Q: A glutamate beside a run of hydrophobic residues marks this site on thioredoxin-dependent peroxiredoxin from Micrococcaceae.

The target is: MGSLIPAVSLPNQFGEPVSLEGIGAARAFVVFYPFAFSRVCTGELAALERMRPTLEASGVSLHGISVDHKHALRAYATEQGIGFDLLADFWPHGEVARAFGCFDEDHGRALRSTFLLAGGEVVDHFSSGIGEPRSGQDYLDAVARLSP

The starting antibody Fv is: VH: DVQLQESGPSLVKPSQTLSLTCSVTGDSITSGSWSWIRKFPGNRLEYMGYVGRKGFKFYNPSLKSRISITRDTSKNQYYLDLNSVTTEDTATYYCANLRLDYWGQGTLVTVSA VL: DIVLTQSPATLSVTPGNSVSLSCRASQSTIIYIHWYQQKSHESPRLLIKANSERMSGIPSRFSGSGSGTDFTLSINSVETEDFGMYFCQQRNVLLATFGGGTKLEIK

Backbone model:
Amino acid sequence: MGSLIPAVSLPNQFGEPVSLEGIGAARAFVVFYPFAFSRVCTGELAALERMRPTLEASGVSLHGISVDHKHALRAYATEQGIGFDLLADFWPHGEVARAFGCFDEDHGRALRSTFLLAGGEVVDHFSSGIGEPRSGQDYLDAVARLSP
Amino acid sequence: DVQLQESGPSLVKPSQTLSLTCSVTGDSITSGSWSWIRKFPGNRLEYMGYVGRKGFKFYNPSLKSRISITRDTSKNQYYLDLNSVTTEDTATYYCANLRLDYWGQGTLVTVSA
Amino acid sequence: DIVLTQSPATLSVTPGNSVSLSCRASQSTIIYIHWYQQKSHESPRLLIKANSERMSGIPSRFSGSGSGTDFTLSINSVETEDFGMYFCQQRNVLLATFGGGTKLEIK
Repeated sequence: MGSLIPAVSLPNQFGEPVSLEGIGAARAFVVFYPFAFSRVCTGELAALERMRPTLEASGVSLHGISVDHKHALRAYATEQGIGFDLLADFWPHGEVARAFGCFDEDHGRALRSTFLLAGGEVVDHFSSGIGEPRSGQDYLDAVARLSP
Repeated sequence: DVQLQESGPSLVKPSQTLSLTCSVTGDSITSGSWSWIRKFPGNRLEYMGYVGRKGFKFYNPSLKSRISITRDTSKNQYYLDLNSVTTEDTATYYCANLRLDYWGQGTLVTVSA
Repeated sequence: DIVLTQSPATLSVTPGNSVSLSCRASQSTIIYIHWYQQKSHESPRLLIKANSERMSGIPSRFSGSGSGTDFTLSINSVETEDFGMYFCQQRNVLLATFGGGTKLEIK
């Protein structure tokens, strides 16, 4: 039974490797966003942190992914009070975003795409335009479809 | 254990909708995720999309405006609908599981006036 | 979009000789390559998954190798039953793509 999730690890903001195949075997949101410290991302990730206890109570972990280096992500997580992993898709630049089909080659950054992973496959996916935050309700709705 | 079998018309006229059925045996359709693939004359394979076990649907962007994949859990079947076909849609159509390790035998669909 | 280029398009071989079939990805990829065999009037059969993992029931003369952009299916001592089409396939988490195929035929 092969996983459809890449067999790759990315460092989180602390430099700890996080296996994408490993989190995809369980239940996990992978939240791609363009850059730390941008206007829209700042609001989105802070809102996700407020939702995190609810999502984790449903057995779903959160993982943000951007092309920022882990040191920038550490500063960002500290400033915004983010308690979930922010993964550095820094080098090769955007390699994981490309594997998910959500890398913007013209601007060198991830699109605003969220994937819900379970059992080694994508079980939900939603996105927003580059200037528009994703809806918190979309996260809750995706979890509700997984939870009987 | 899992077996898949395609059924549907072998001839479809241009501008019509190509509709195929995949019957799944040996497992419940709700326990897996199910794909459609086609092979054109000249041996080019194209992944068309899938329907996931919780109802999530993915369609190849090259087909997005024309394709629909649905399922009927009471019949243990899933379906392909491809709208507005042209002769370029002539191909052998396969159903398969998501990971592409179980395939149906394929059914040739010719699009011709 | 990742494009898989298989070469050669046709490979003529005398049974008993060994061959290598090439699959090249248009971008460096962290995604696995899978290899399929398709004989006339049959559906594709998965031979090798995840670059090198041979499927149950597949003869040991088949092996897969490679990483990055360059992948190879090797068939040591080709048998007459091995003639047919061979496809490589990769997938981002949603979209599968296939190479154009290599036809393995008797010399």

How do they meet?

A: All structures and binding changes here are computed predictions, unconfirmed by measurement. Numbering runs sequentially along each chain, and antibody residues are marked heavy or light. The glutamate, target Glu121, meets heavy Ser33, Arg53, Leu98 and Arg99. The light chain covers target Pro6, Ala99, Phe100, Phe115 and Val122.

Q: Is the first round, heavy leucine 98 to isoleucine and arginine 99 to lysine, favourable for binding?

A: No, it is predicted to be very unfavourable. In the parent, heavy Leu98 rests on target Leu4 and Glu121, while heavy Arg99 forms a salt bridge with that glutamate and hydrogen-bonds to the target backbone. Despite the conservative chemistry, the variant cannot be placed reliably.

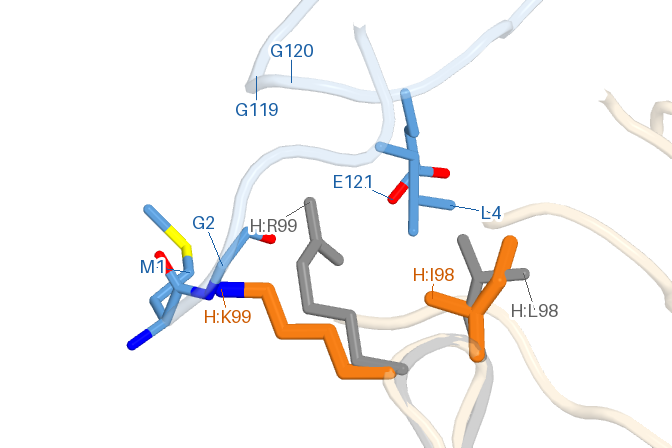
Heavy leucine 98 to isoleucine and arginine 99 to lysine are overlaid on the parent's pose, old side chains gray and new orange, near target Leu4 and Glu121 in blue. Only one of the repeated predictions is pictured each time, with dashes for its possible hydrogen bonds; the text follows the consensus of the predictions, so the two can differ.

Q: Gain, loss or no change from heavy lysine 54 to phenylalanine and leucine 98 to valine, with light asparagine 92 to aspartate and valine 93 to arginine?

A: A large predicted loss, with no dependable pose. Light Val93 sits among target Ile5, Pro6, Phe100 and Val122, a greasy setting that probably suits arginine poorly, though no edit is isolated.

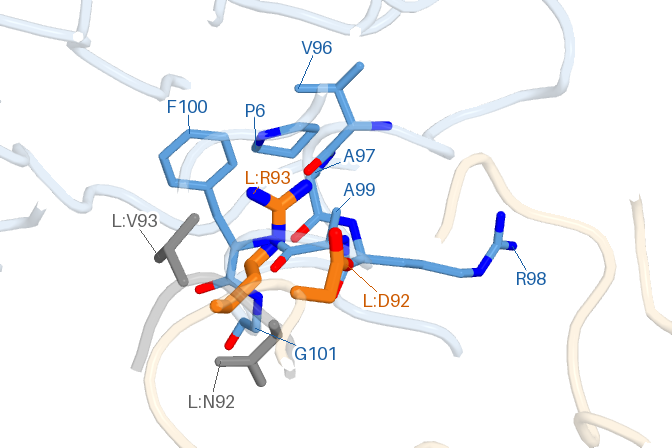
Light valine 93 to arginine and asparagine 92 to aspartate are overlaid on the parent's pose near target Ala99 and Phe100.

Q: Is binding lower or higher after heavy tyrosine 50 to arginine, with light serine 28 to histidine, tyrosine 32 to leucine and asparagine 92 to leucine?

A: Much lower, as modelled. Heavy position 50 loses its hydrogen bond to the target Val122 backbone, and light position 32 leaves target Ala7. A new bond from light His28 to target Glu95 apparently cannot compensate.

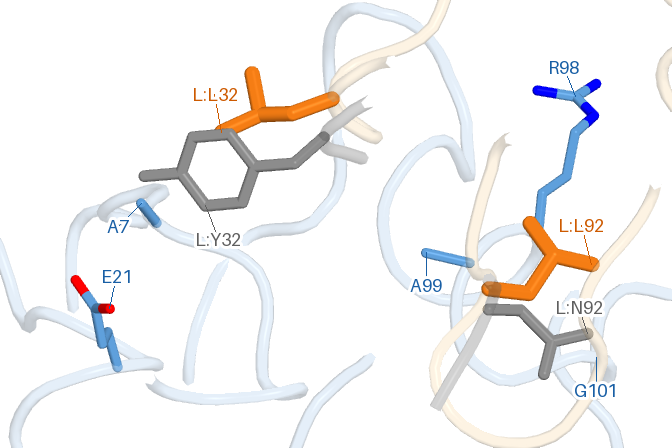
Light asparagine 92 to leucine and tyrosine 32 to leucine appear with target Ala7 and Ala99.

Q: Tighter, looser or the same with heavy lysine 54 to arginine and phenylalanine 56 to tryptophan, plus light isoleucine 31 to arginine and valine 93 to isoleucine?

A: Far looser, by prediction. Both heavy replacements add hydrogen bonds, but heavy Arg54 approaches target Arg27, which may repel it. Contacts with target Met1 and Pro6 also disappear.

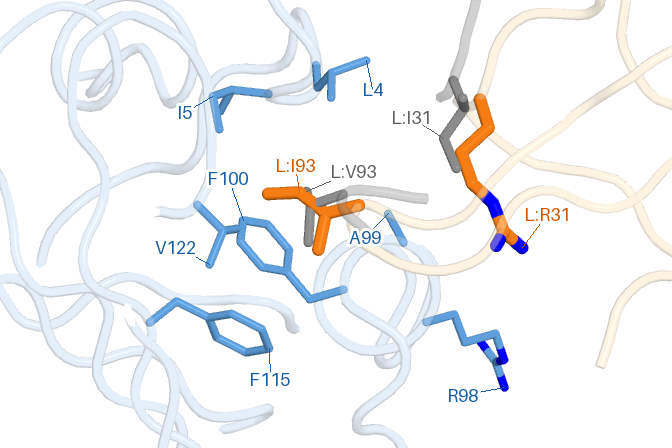
Light valine 93 to isoleucine and isoleucine 31 to arginine appear with target Ala99 and Phe100.

Q: Do heavy phenylalanine 56 to leucine and light tyrosine 32 to tryptophan, arginine 91 to isoleucine and valine 93 to isoleucine give a weaker or stronger partner?

A: Much weaker, the prediction suggests. The parent lays heavy Phe56 along target Val122 to His125 and light Arg91 against target Leu4. Without a trustworthy new pose, the cause stays open.

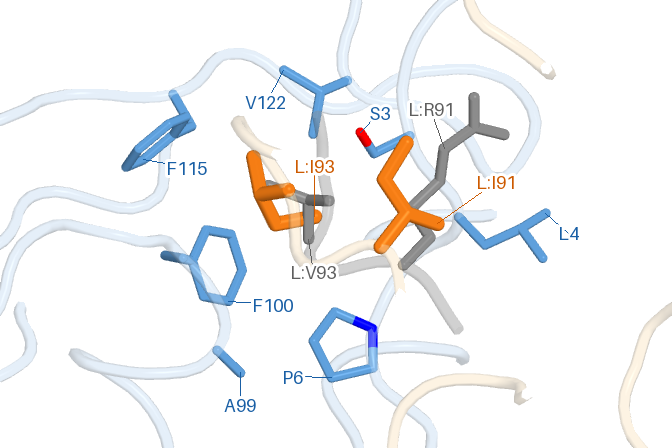
Light valine 93 to isoleucine and arginine 91 to isoleucine appear with target Leu4 and Phe100.

Q: Do heavy tyrosine 50 to phenylalanine and leucine 98 to aspartate, with light isoleucine 31 to valine and leucine 94 to threonine, make a better binder?

A: No, a far worse one is predicted, its placement uncertain. Heavy Phe50 lacks a hydroxyl to bond with target Val122, and heavy Asp98 would bring like charge toward target Glu121. Either could hurt.

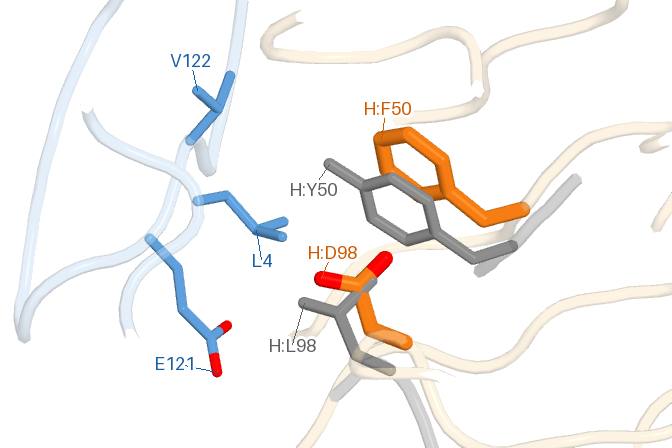
Heavy leucine 98 to aspartate and tyrosine 50 to phenylalanine appear with target Glu121 and Val122.

Q: Are light isoleucine 30 to leucine and valine 93 to methionine favourable?

A: No, strongly unfavourable as computed, with no settled pose. Light Ile30 fits against target Pro6, Val8, Glu95 and Ala99, beside the patch under light Val93. Both replacements remain hydrophobic, so shape probably matters.

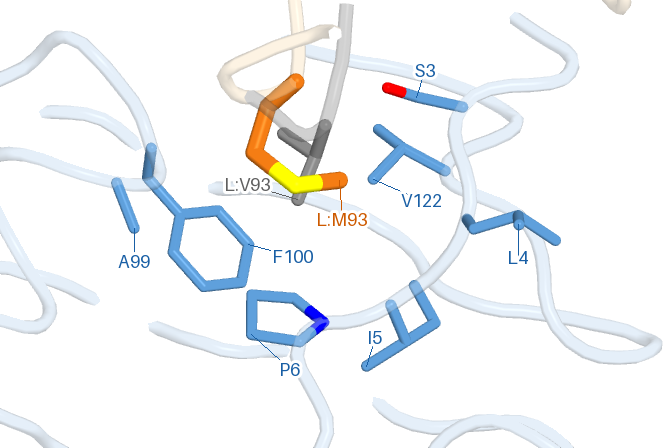
Light valine 93 to methionine appears with target Ile5, Phe100 and Val122.

Q: Gain or loss from heavy phenylalanine 56 to tryptophan and light leucine 94 to phenylalanine?

A: A large computed loss. Light Phe94 reaches target Phe100, but heavy Trp56 retains only target His125. Heavy Tyr50 and light Val93 lose their bonds to the target backbone, suggesting that the added bulk shifts the fit.

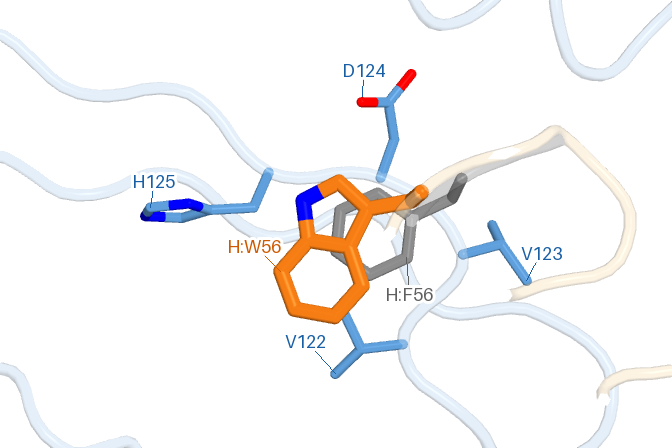
Heavy phenylalanine 56 to tryptophan appears with target Val122 through His125.

Q: Is binding lower or higher after heavy serine 33 to asparagine, arginine 53 to tyrosine and phenylalanine 56 to tyrosine, with light serine 28 to valine?

A: Predicted binding is far lower, and the pose is unresolved. Heavy Ser33 hydrogen-bonds to target Glu121 and heavy Arg53 pairs with its charge, so replacing both plausibly undermines that anchor.

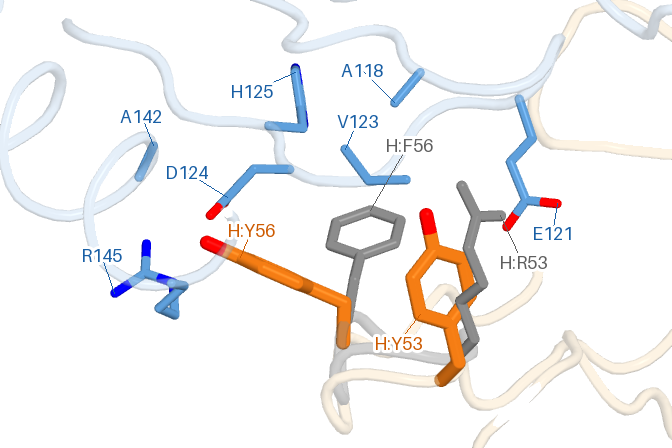
Heavy phenylalanine 56 to tyrosine and arginine 53 to tyrosine are overlaid on the parent's pose near target Glu121 and His125.

Q: What is the verdict on heavy lysine 54 to histidine and light isoleucine 31 to leucine?

A: Tighter, by prediction, and both edits enter the new parent. Heavy Lys54 touches only target Leu146, whereas the histidine ring also reaches target Val123 and Ser147. Light Leu31 stays on target Ala99, and heavy Arg99 gains packing against target Gly2. The broader contact may explain the gain, though neither edit is tested alone.

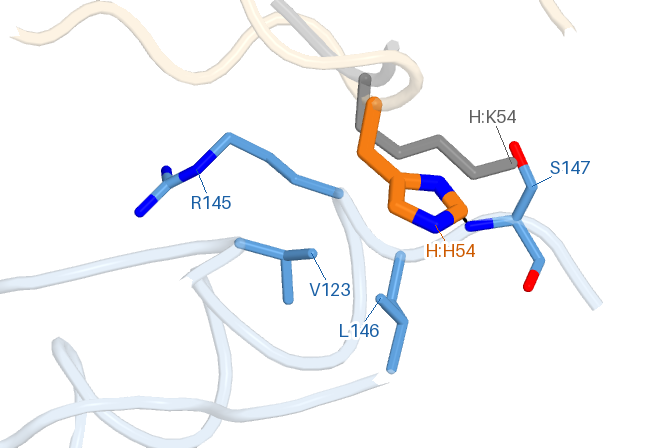
Heavy lysine 54 to histidine appears with target Val123, Leu146 and Ser147.

Q: Weaker or stronger with heavy serine 33 to alanine and light leucine 94 to isoleucine?

A: Much weaker than the new parent, as modelled. Losing the serine hydroxyl removes a hydrogen bond to target Glu121, while light Ile94 keeps target Val122 but misses Phe115.

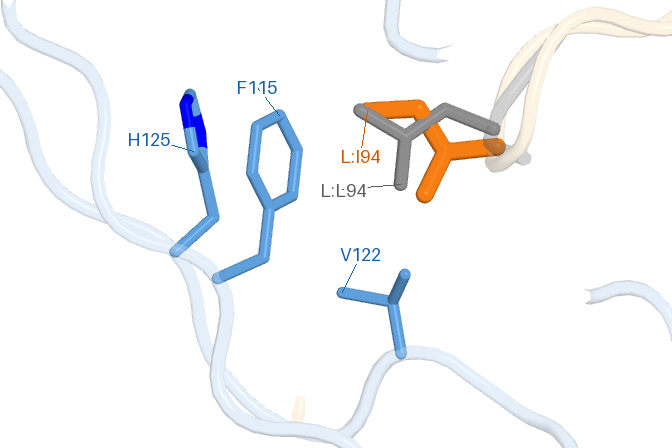
Light leucine 94 to isoleucine appears with target Phe115 and Val122.

Q: Do heavy phenylalanine 56 to leucine and leucine 98 to glycine, with light leucine 31 to proline and tyrosine 32 to valine, improve the binder?

A: No, it is predicted to be far worse, with no convincing placement. Heavy Gly98 has no side chain to cover target Leu4, and proline may distort the light loop facing target Ala99.

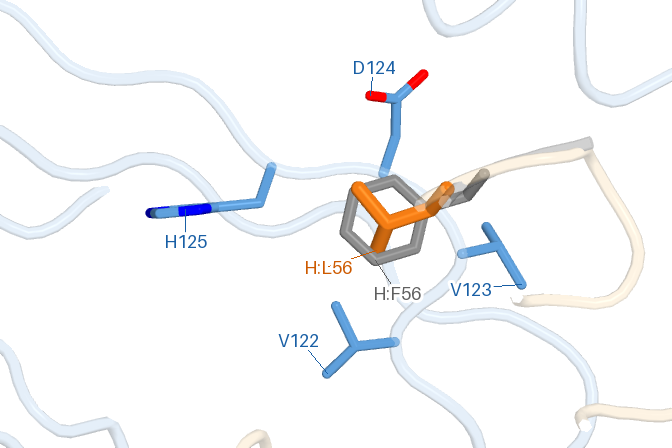
Heavy phenylalanine 56 to leucine appears with target Val122 through His125.

Q: Are heavy phenylalanine 56 to tyrosine and light tyrosine 32 to asparagine favourable?

A: About neutral, as computed, so the parent stays. Heavy Tyr56 covers the same target strand as phenylalanine, and light Tyr32, which only grazes target Ala7, seems to have little to lose.

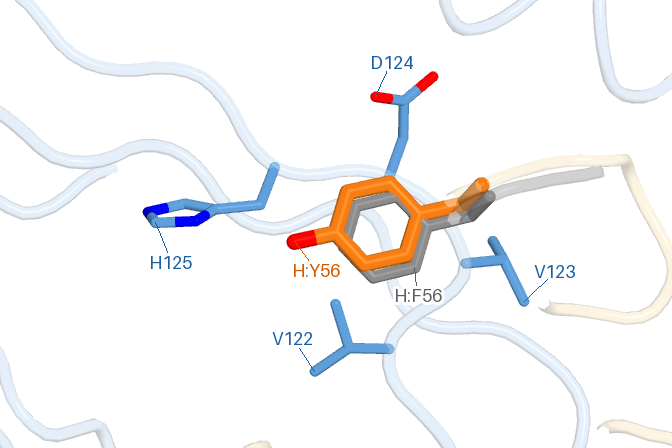
Heavy phenylalanine 56 to tyrosine appears with target Val122 through His125.

Q: Gain or loss from heavy serine 33 to glycine, tyrosine 50 to arginine, phenylalanine 56 to leucine and leucine 98 to valine?

A: A large predicted loss. All the original residues grip the target strand from Glu121 to His125. The variant probably loosens that hold, but its geometry is too uncertain to tell.

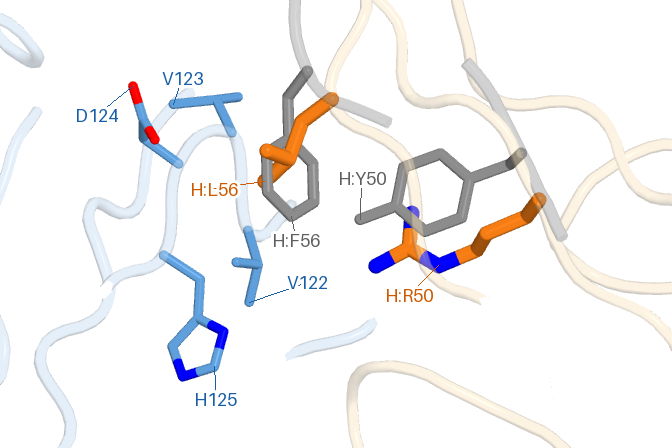
Heavy phenylalanine 56 to leucine and tyrosine 50 to arginine appear with target Val122 through His125.

Q: Lower or higher after heavy leucine 98 to serine and light isoleucine 30 to valine?

A: Lower, by prediction. Both side chains shrink: heavy Ser98 scarcely reaches target Leu4 and Glu121, and light Val30 gives up target Val8 and Ala99. That seemingly outweighs gains such as a bond from light Gln27 to target Arg98.

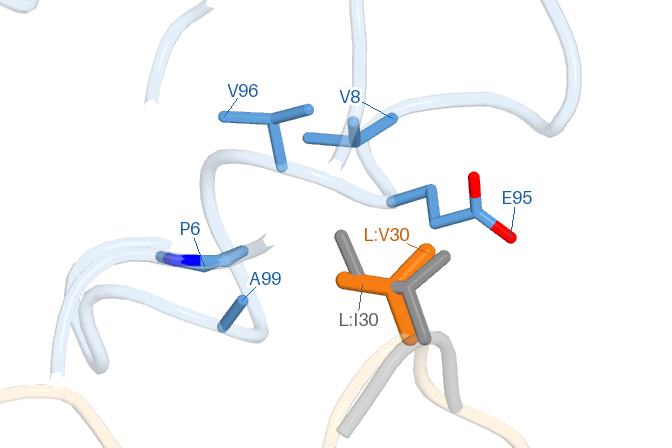
Light isoleucine 30 to valine appears with target Pro6, Val8 and Ala99.

Q: Tighter, looser or the same with heavy isoleucine 29 to valine, arginine 53 to lysine and arginine 99 to tyrosine, plus light tyrosine 32 to glycine?

A: Tighter, as modelled, and all four carry forward. The parent's heavy Arg99 contacts target Gly2 and Gly119. The tyrosine instead lies along target Met1 through Leu4, keeping the Gly2 backbone bond and hydrogen-bonding to Glu121. Heavy Lys53 retains the salt bridge to that glutamate and adds packing. Heavy Val29 and light Gly32 make no lasting contact. The tyrosine's ring and hydroxyl plausibly help, but the credit belongs to the set.

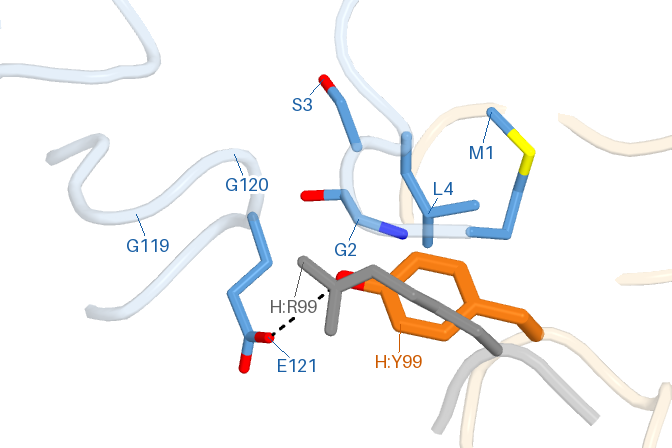
Heavy arginine 99 to tyrosine appears with target Met1 through Leu4 and Glu121.

Q: Weaker or stronger with heavy tyrosine 50 to threonine and leucine 98 to methionine?

A: Much weaker, the prediction suggests. The short heavy Thr50 no longer reaches the target Val122 backbone. Heavy Met98 keeps target Leu4 but leaves Glu121, which also loses its bond from heavy Ser33.

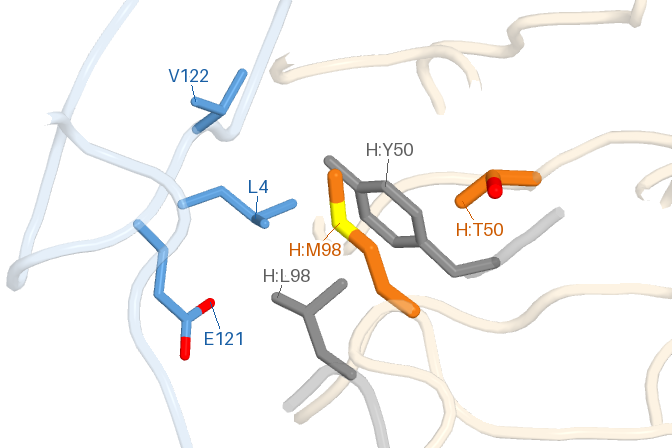
Heavy leucine 98 to methionine and tyrosine 50 to threonine appear with target Leu4, Glu121 and Val122.

Q: Which design is best overall?

A: The round sixteen design, predicted to bind far better than the start: VH: DVQLQESGPSLVKPSQTLSLTCSVTGDSVTSGSWSWIRKFPGNRLEYMGYVGKHGFKFYNPSLKSRISITRDTSKNQYYLDLNSVTTEDTATYYCANLYLDYWGQGTLVTVSA VL: DIVLTQSPATLSVTPGNSVSLSCRASQSTILGIHWYQQKSHESPRLLIKANSERMSGIPSRFSGSGSGTDFTLSINSVETEDFGMYFCQQRNVLLATFGGGTKLEIK

It carries heavy Val29, Lys53, His54 and Tyr99 with light Leu31 and Gly32, and its interface is modelled confidently.

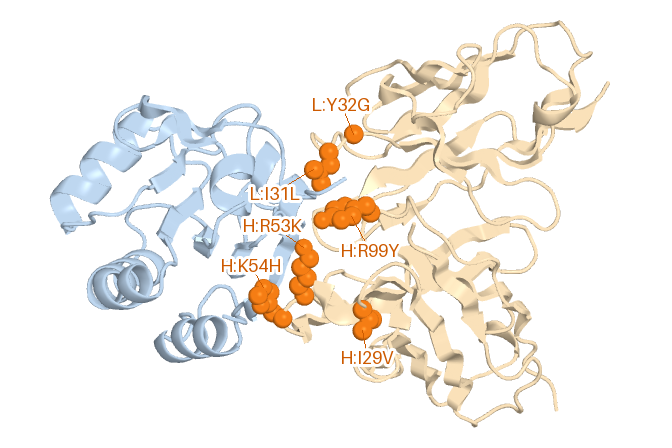
The whole final complex shows the target in pale blue, the binder in pale orange and the changed side chains as orange spheres.

Q: What does this target want from a binder?

A: The predictions favour surrounding target Glu121 with hydroxyls from heavy Ser33 and Tyr99, a positive charge at heavy 53 and leucine at heavy 98. Along the same strand, they favour heavy Tyr50 for its backbone bond, phenylalanine or tyrosine at heavy 56, and heavy His54 reaching the target's C-terminus. The hydrophobic patch suits medium aliphatic side chains: light Ile30, Leu31, Val93 and Leu94. Light 32 appears to need no ring.

They disfavour removing those hydroxyls, adding bulk or charge at the patch, and reshaping its aliphatic partners or heavy Leu98. Since every round combines edits, each positional preference remains an inference.